Mutational analysis of a minibinder against an NYN domain-containing protein

The target is an NYN domain-containing protein from Pentapetalae.

Target sequence: MAEAPYMTAKTSVWWDIESCQIPRGFDAYGIAQNIGSALEKMNYCGPISIYAYGDVSRIPPTIQHALYSTGIALNHVPAGVKDASDKKILVDMLLRAVDIPAPATFMLISGDIDFSNALQQLRVRRYNIIFAQPQEGSALLVHAARTVWLWTSPLSWRKPSHTKRKLTTCFQ

Starting binder sequence: SDEAEALKRSRLDVVELAFDILDERSKGSDDEAEKRKIYRDLWEALKRLAFDGDFDSPEVRRERDAIFRKFEREFLEDLA

Computed backbone of the complex, before any changes:
């Protein structure tokens, strides 16, 4: 659950489409609302911005239109280039932090991120970190986040183990 | 005011954090155009903070100027 300063703070969402793919059969027009509803259920009720990252040439035009028409900004990242999504997300996230004063919330939707130290440095500066993974991720990424959610398990989102709260999924 | 000054110093701290992290990661990159873009984007962000209209105390000016010198060193080396 969100602590008081984060209940109305801006939430910026960084989504790596390749490691956290749209579930088969899920209506892409519903993704932004599903993310927003999951955030509201945890008391993150501030304004939301969602940035998606993927190889545009590999994403069907109908899905691209659904993302655009629901307010999800799609940023091109070439497939097959190692760590390309991670690098671009890190740059964009840090530049966002310069523009958005803390307290603010950054939500990462990705399965394989190698910048846990950067996330810890942002957390110290009162940027709240929510990490949504396709499955249980590395211990380092879990350590950097205050809340860990499961992207591909639509009926559960996982908190750090010491909270023992029932998880909520993005896909309901 | 003290609150406005604290906010300005906090934002400058984030600019310096972003510079330090991105500079360190760019040292392992062979993409010079990407490196120049990163430094340019951070430089523009720093300039926006320097000209946001708030009254700057001597302490804020010193912190800002130290960050400017760090950027100038890297810009001169990368842009030359």
């Amino acid at each position: 659950m969100a602590e008081a300063p984060y209940m109305t703070a801006k939430t910026s969402v960084w989504w790596d489409i390749e490691s956290c793919q749209i579930p088969r059969g899920f209506d892409a027009y519903g993704i932004a609302q599903n993310i927003g509803s999951a955030l509201e259920k945890m008391n993150y009720c501030g304004p939301i911005s969602i940035y998606a990252y993927g190889d545009v040439s590999r994403i069907p035009p109908t899905i691209q239109h659904a993302l655009y028409s629901t307010g999800i900004a799609l940023n091109h990242v070439p497939a097959g280039v190692k760590d390309a999504s991670d690098k671009k997300i890190l740059v964009d996230m840090l530049l966002r932090a310069v523009d958005i004063p803390a307290p603010a919330t950054f939500m990462l939707i990705s399965g394989d991120i190698d910048f846990s130290n950067a996330l810890q440095q942002l957390r110290v500066r009162r940027y709240n970190i929510i990490f949504a993974q396709p499955q249980e991720g590395s211990a380092l990424l879990v350590h950097a986040a205050r809340t860990v959610w499961l992207w591909t398990s639509p009926l559960s989102w996982r908190k750090p183990s010491h909270t023992k709260r029932k998880l909520t999924t993005c896909f309901q | 005011s003290d609150e406005a000054e604290a906010l300005k110093r906090s934002r400058l701290d984030v600019v310096e954090l972003a510079f330090d992290i991105l500079d360190e990661r760019s040292k392992g990159s062979d993409d010079e155009a990407e490196k120049r873009k990163i430094y340019r984007d951070l430089w523009e962000a720093l300039k926006r903070l320097a000209f946001d209209g708030d009254f700057d105390s001597p302490e804020v000016r010193r912190e800002r100027d130290a960050i400017f010198r760090k950027f100038e060193r890297e810009f001169l080396e990368d842009l030359a």

All structures and effects on binding described here come from computational prediction, and none has been measured.

1. The starting binder is the first baseline, and with Leu7Ala, Val14Leu, Asp41Glu and Arg64Ala its computed binding goes down sharply. In binder helix 1, Leu14 adds target Arg125 to its contacts with Ala97 and Val98, but Ala7 no longer reaches target Pro101. In helix 2, Glu41 trades packing on target Leu95 for a potentially repulsive position near Asp92. Binder position 64 makes no lasting contact in either form.

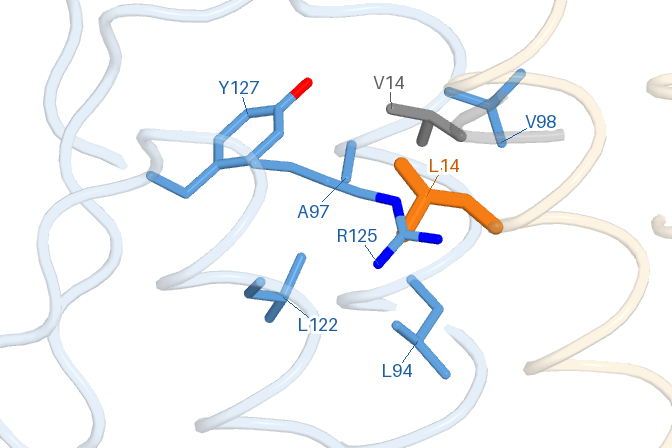
Val14Leu beside target Ala97, Val98 and Arg125, with the old side chain gray, the new one orange and target residues blue. Here and below, any dashes link polar atoms that lie close in one sampled model; the text counts only contacts that most of the models share.

2. Asp13Gln and Val15Leu send computed binding up. Gln13 gives up the salt bridge to target Arg125, while the larger Leu15 stays against target Val98. Binder Arg11 gains a salt bridge to target Asp99, and binder Ala18 settles on target Leu94, which may outweigh the loss. This mutant becomes the baseline.

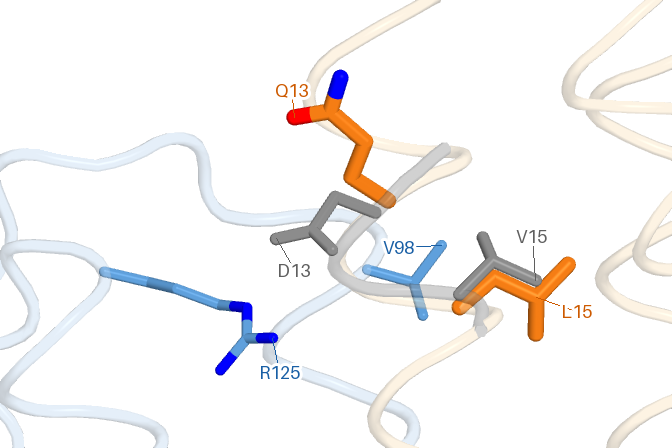
Val15Leu and Asp13Gln with target Val98 and Arg125.

3. Computed binding goes down steeply with Leu7Met, Leu15Glu and Ile21Gln, and no reliable complex is predicted. In the baseline, these helix 1 residues rest on target Pro101, Val98, and Leu94 with Ala118, respectively. Placing a charge and an amide against nonpolar surface is a plausible cause, since polar groups shed water there without finding new partners.

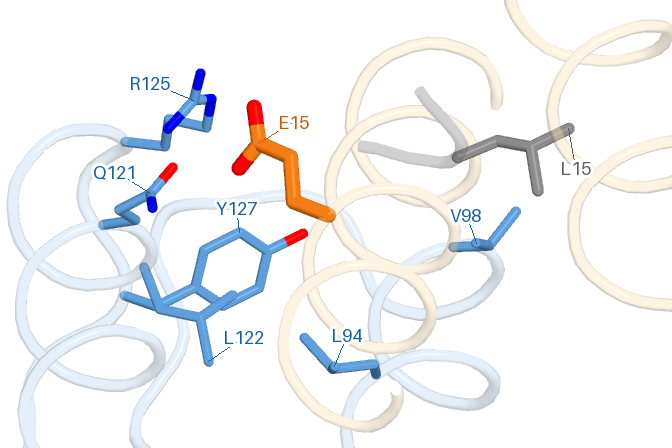
Leu15Glu overlaid on the baseline pose, near target Leu94, Val98 and Arg125.

4. Arg11His with Leu49Met takes computed binding far down. Arg11 hydrogen-bonds to the backbone of target Val98 and pairs with Asp99, whereas the shorter, mostly neutral histidine only grazes target Pro101. Binder Arg25 also loses its hydrogen bond to the backbone of target Asp114. Position 49 brushes target Val98 either way, making His11 the likelier cause.

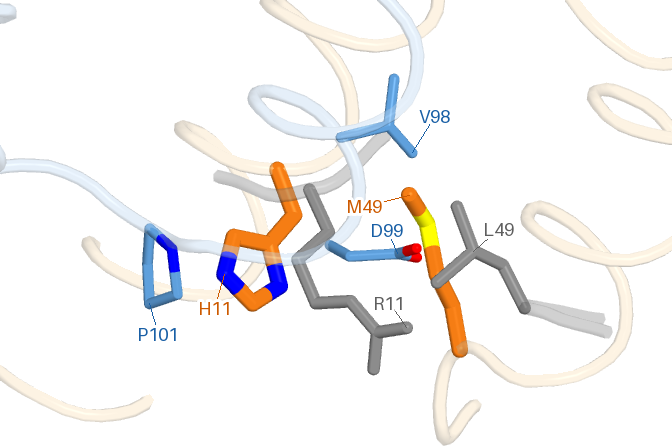
Arg11His and Leu49Met with target Val98, Asp99 and Pro101.

5. For Arg11His, Val14Ile, Ile38Lys and Leu42Met, computed binding again goes down heavily, and the binder cannot be placed with confidence. Besides removing Arg11, this mutant alters the residue lying on target Ala97 and Val98 and two helix 2 residues covering target Val91 and Leu95. Lysine seems poorly suited to Val91, but the effects cannot be separated.

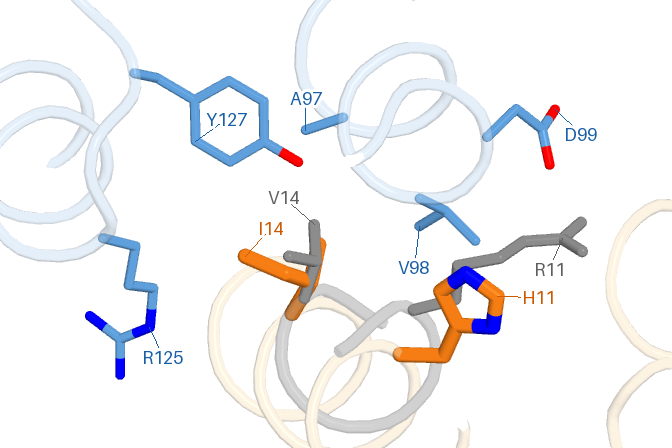
Val14Ile and Arg11His near target Ala97, Val98 and Asp99.

6. Leu17Phe and Leu42Tyr bring computed binding down by a wide margin. Phe17 extends its packing from target Gln121 and Arg125 to Leu94 and Leu122, but Tyr42 scarcely meets target Leu95. The binder shifts and forms new salt bridges, while its Ile38 and Asp41 leave target Val91 and Leu95. The rings may be too bulky for both helices to stay seated.

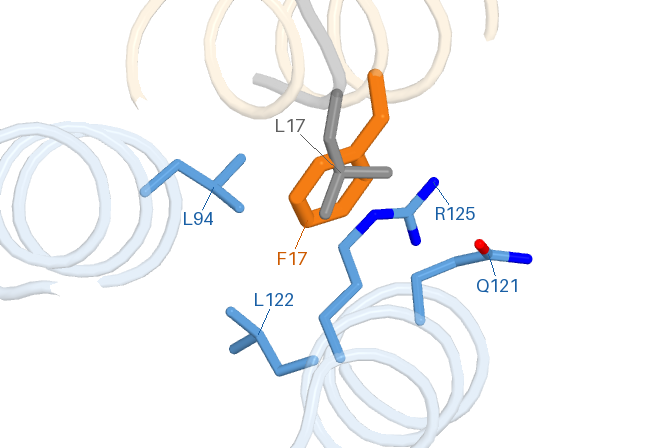
Leu17Phe among target Leu94, Gln121, Leu122 and Arg125.

7. With Leu7Val, Arg11Glu and Leu22Phe, computed binding goes down drastically and the placement is uncertain. Glu11 reverses a charge that faced target Asp99, and Phe22 could crowd target Leu90, Val91 and Leu94, where leucine fits. Val7 also shortens the side chain that met target Pro101.

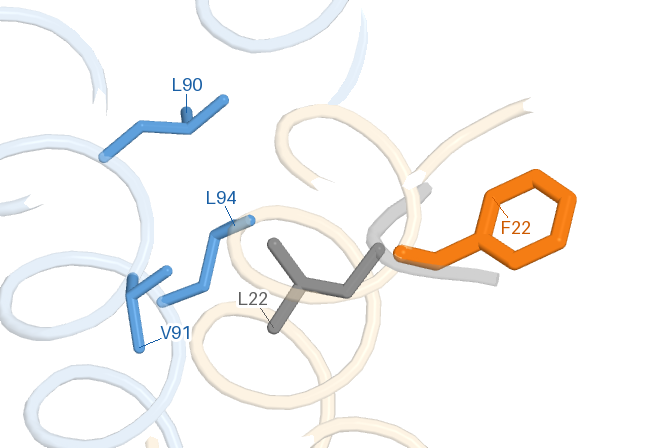
Leu22Phe superimposed on the baseline pose beside target Leu90, Val91 and Leu94.

8. Arg11Lys, Leu17Ala and Leu22Val also drive computed binding far down, leaving no dependable structure. Lysine keeps the charge but has fewer hydrogen-bonding options than arginine. Ala17 removes most of a side chain that lay along target Gln121 and Arg125, and Val22 offers less surface to target Leu90, Val91 and Leu94. The losses may compound.

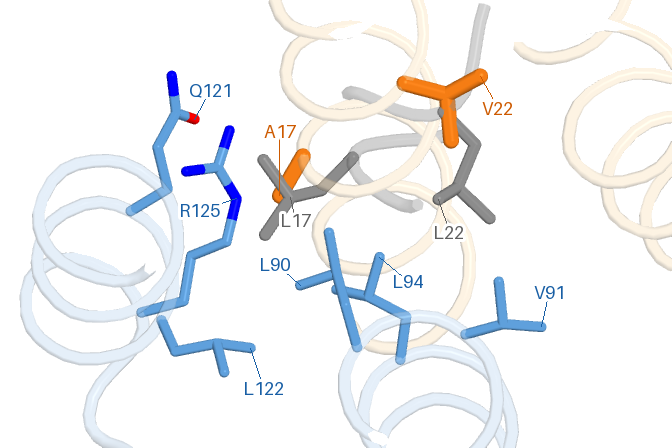
Leu17Ala and Leu22Val with target Leu90, Val91, Leu94, Gln121 and Arg125.

9. Computed binding goes down with Glu5Ile, Leu7Ala, Val14Leu and Asp41Glu. Ile5 stays clear of the target, and Ala7 lets go of target Pro101. In a shifted pose, Leu14 touches target Ala97 and Arg125, while Glu41 leaves target Leu95 to pair with Lys88, close to Asp92. That new bridge apparently fails to offset the lost contacts, including binder Leu15 on target Val98.

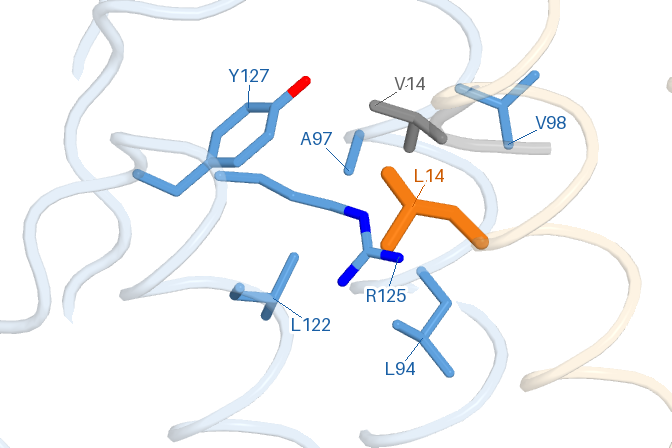
Val14Leu with target Ala97, Val98 and Arg125.

10. Asp41Glu, Leu42Ile and Arg48Asp, all in helix 2, push computed binding steeply down. Glu41 moves from target Leu95 toward the like-charged Asp92, the β-branched Ile42 hardly reaches Leu95, and Asp48 forfeits the salt bridge to target Asp99. Helix 2 thus appears to lose both nonpolar packing and charge complementarity.

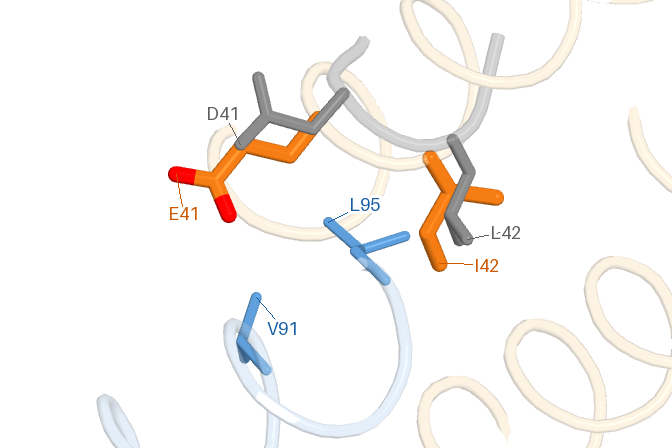
Asp41Glu and Leu42Ile beside target Val91 and Leu95.

11. Under Leu7Tyr, Arg25Leu, Leu46Tyr and Phe51Gly, computed binding goes up. Tyr7 keeps the contact with target Pro101. Leu25 abandons target Leu90 and the Asp114 backbone for Lys87, whose aliphatic stem can accommodate a nonpolar neighbor. Binder Arg11 exchanges its salt bridge for packing on target Pro101 and hydrogen bonds to Tyr127 and the Ala97 backbone. Binder positions 46 and 51 lie outside the interface. No mutation can be credited alone, and all four enter the baseline.

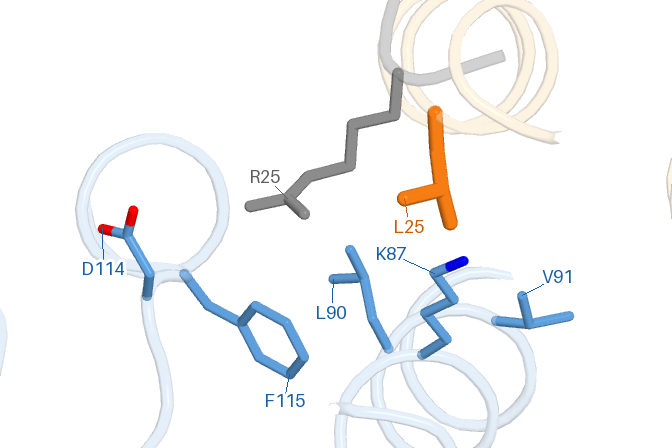
Arg25Leu near target Lys87, Leu90 and Asp114.

12. Leu22Ala, Asp41Glu, Arg64Ala and Phe75Leu move computed binding down. Ala22 loses target Val91 and Leu94, and Glu41 again leaves target Leu95 to sit between Lys88 and Asp92. Binder Arg11 regains target Asp99 but loses its hydrogen bonds to the target backbone, possibly a poor exchange. The two helix 3 positions have no steady target contact before or after.

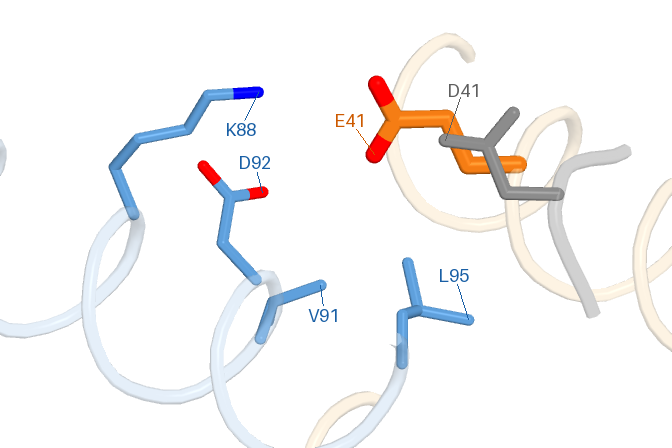
Asp41Glu with target Lys88, Asp92 and Leu95.

13. Computed binding goes far down for Leu15Arg and Ala18Lys, with no trustworthy pose. The original residues face target Val98 and Leu94. Long, charged replacements probably cannot be buried on this nonpolar surface, consistent with the earlier mutant carrying Glu15.

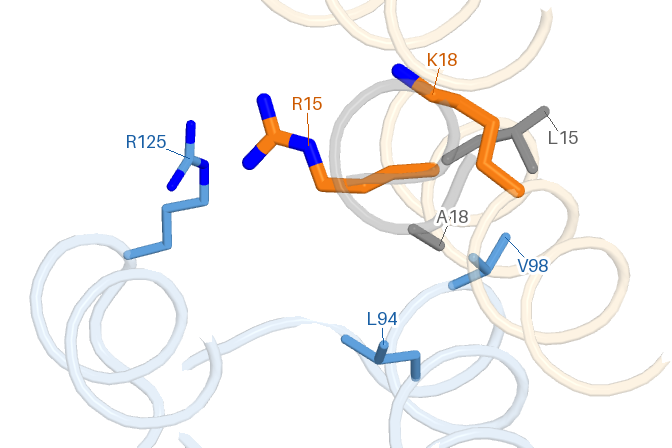
Ala18Lys and Leu15Arg mapped onto the baseline pose near target Leu94, Val98 and Arg125.

14. Tyr7Leu with Asp41Tyr leaves computed binding essentially unchanged. Leu7 drops the contact with target Pro101, while Tyr41 retains target Leu95 and also packs against and hydrogen-bonds to Asp99. Binder Arg11 loses its bonds to target Ala97 and Tyr127. Gains and losses may cancel, and the baseline is kept.

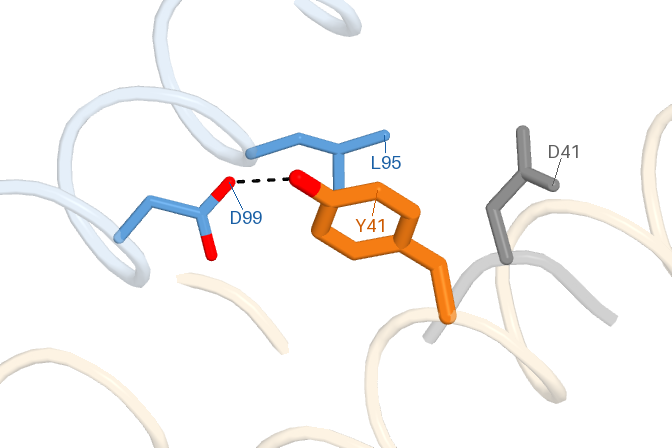
Asp41Tyr against target Leu95 and Asp99.

15. With Leu22Val, Leu25Ile, Asp41Asn and Ala45Val, computed binding goes down. Val22 loses target Leu94 and only skims Val91, Ile25 moves from target Lys87 to Leu90, and Asn41 retains little contact with target Leu95. Val45 packs more fully on target Val98 than alanine does, seemingly without compensating for the other changes.

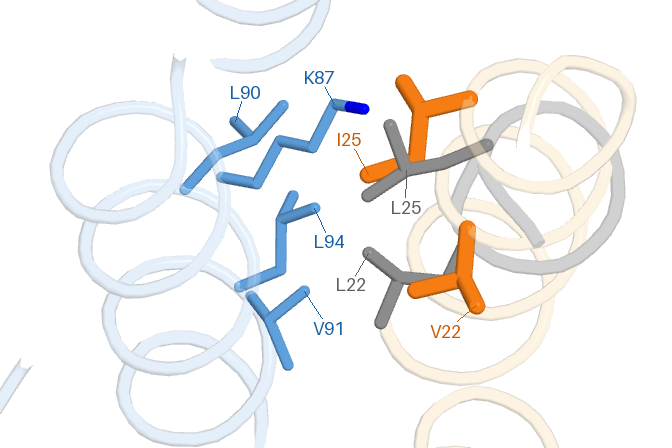
Leu25Ile and Leu22Val with target Lys87, Leu90, Val91 and Leu94.

16. Val14Leu, Leu22Gly and Asp30Ser take computed binding up. Gly22 all but gives up target Val91 and Leu94, and the pose shifts. Leu14 leaves target Val98 and spans Ala97, Leu122 and Arg125. Binder Leu17 reaches target Leu94, while binder Ser10 and Gln13 hydrogen-bond to target Arg125. Ser30, in a loop, makes no steady contact. Since Leu14 and smaller residues at 22 also occur in poorer mutants, the benefit probably depends on this combination reseating helix 1. The mutant is the new baseline.

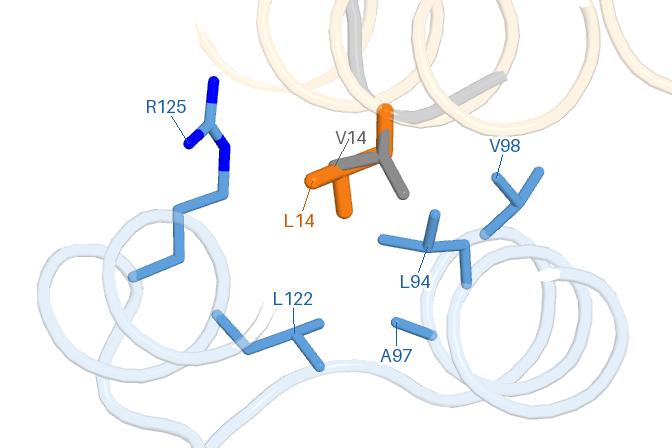
Val14Leu, with the previous binder laid onto the new pose, near target Ala97, Val98, Leu122 and Arg125.

17. Tyr7His, Ile21Val, Asp41Glu and Leu49Phe bring computed binding down. His7 loses tyrosine's light contacts with target Val98, Ile100 and Pro101. Otherwise little changes: Val21 still meets target Lys87, Leu90 and Val91, Glu41 sits by target Lys88 and Asp92 as aspartate does, and Phe49 just brushes target Val98. The contacts do not clearly explain the decline.

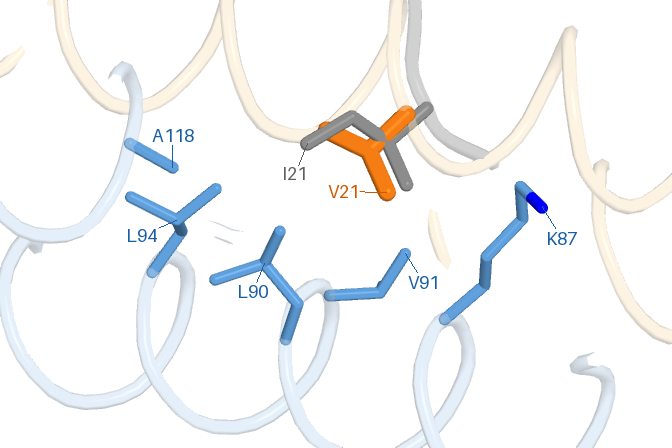
Ile21Val beside target Lys87, Leu90 and Val91.

Mutant 16 is the best design overall, with a confidently modelled interface and computed binding far above that of the start. It carries Leu7Tyr, Asp13Gln, Val14Leu, Val15Leu, Leu22Gly, Arg25Leu, Asp30Ser, Leu46Tyr and Phe51Gly.

Final binder sequence: SDEAEAYKRSRLQLLELAFDIGDELSKGSSDEAEKRKIYRDLWEAYKRLAGDGDFDSPEVRRERDAIFRKFEREFLEDLA

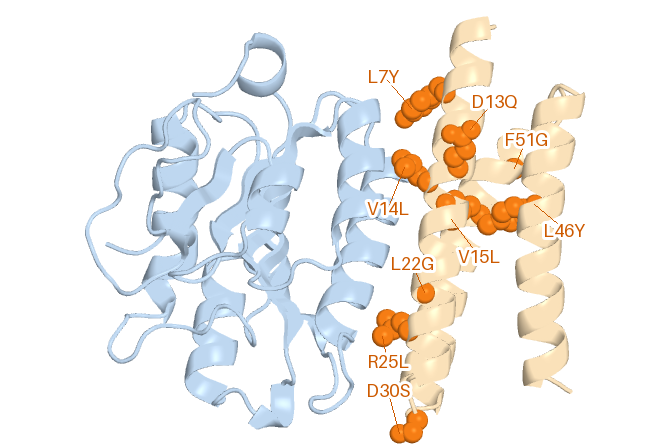
The final complex, with the target pale blue, the binder pale orange and side chains that differ from the start as orange spheres.

The predictions favor a binder that covers the target's helical surface from Lys87 to Val98, together with Ala118, Gln121, Leu122 and Arg125, using mainly aliphatic side chains. Binder Leu14, Leu17, Ile21 and Leu25 form this stripe, with a small Ala18 over target Leu94 and Leu95 and with Leu42 on Leu95. Leucine at binder position 15 and, in the final pose, glycine at 22 accompany gains. At the edges, the predictions favor arginine at 11 near target Val98, Arg48 paired with target Asp99, and neutral hydrogen-bonding residues at 10 and 13 for target Arg125. Binder Asp41 pairs with target Lys88, despite the nearby Asp92.

They disfavor charged or polar residues at binder positions 15, 18, 21 and 38, replacement of Arg11, Leu17 or Leu42, an acid at 48, and glutamate at 41, which lowers computed binding in every mutant containing it. Because mutations are always combined, each of these preferences is an inference.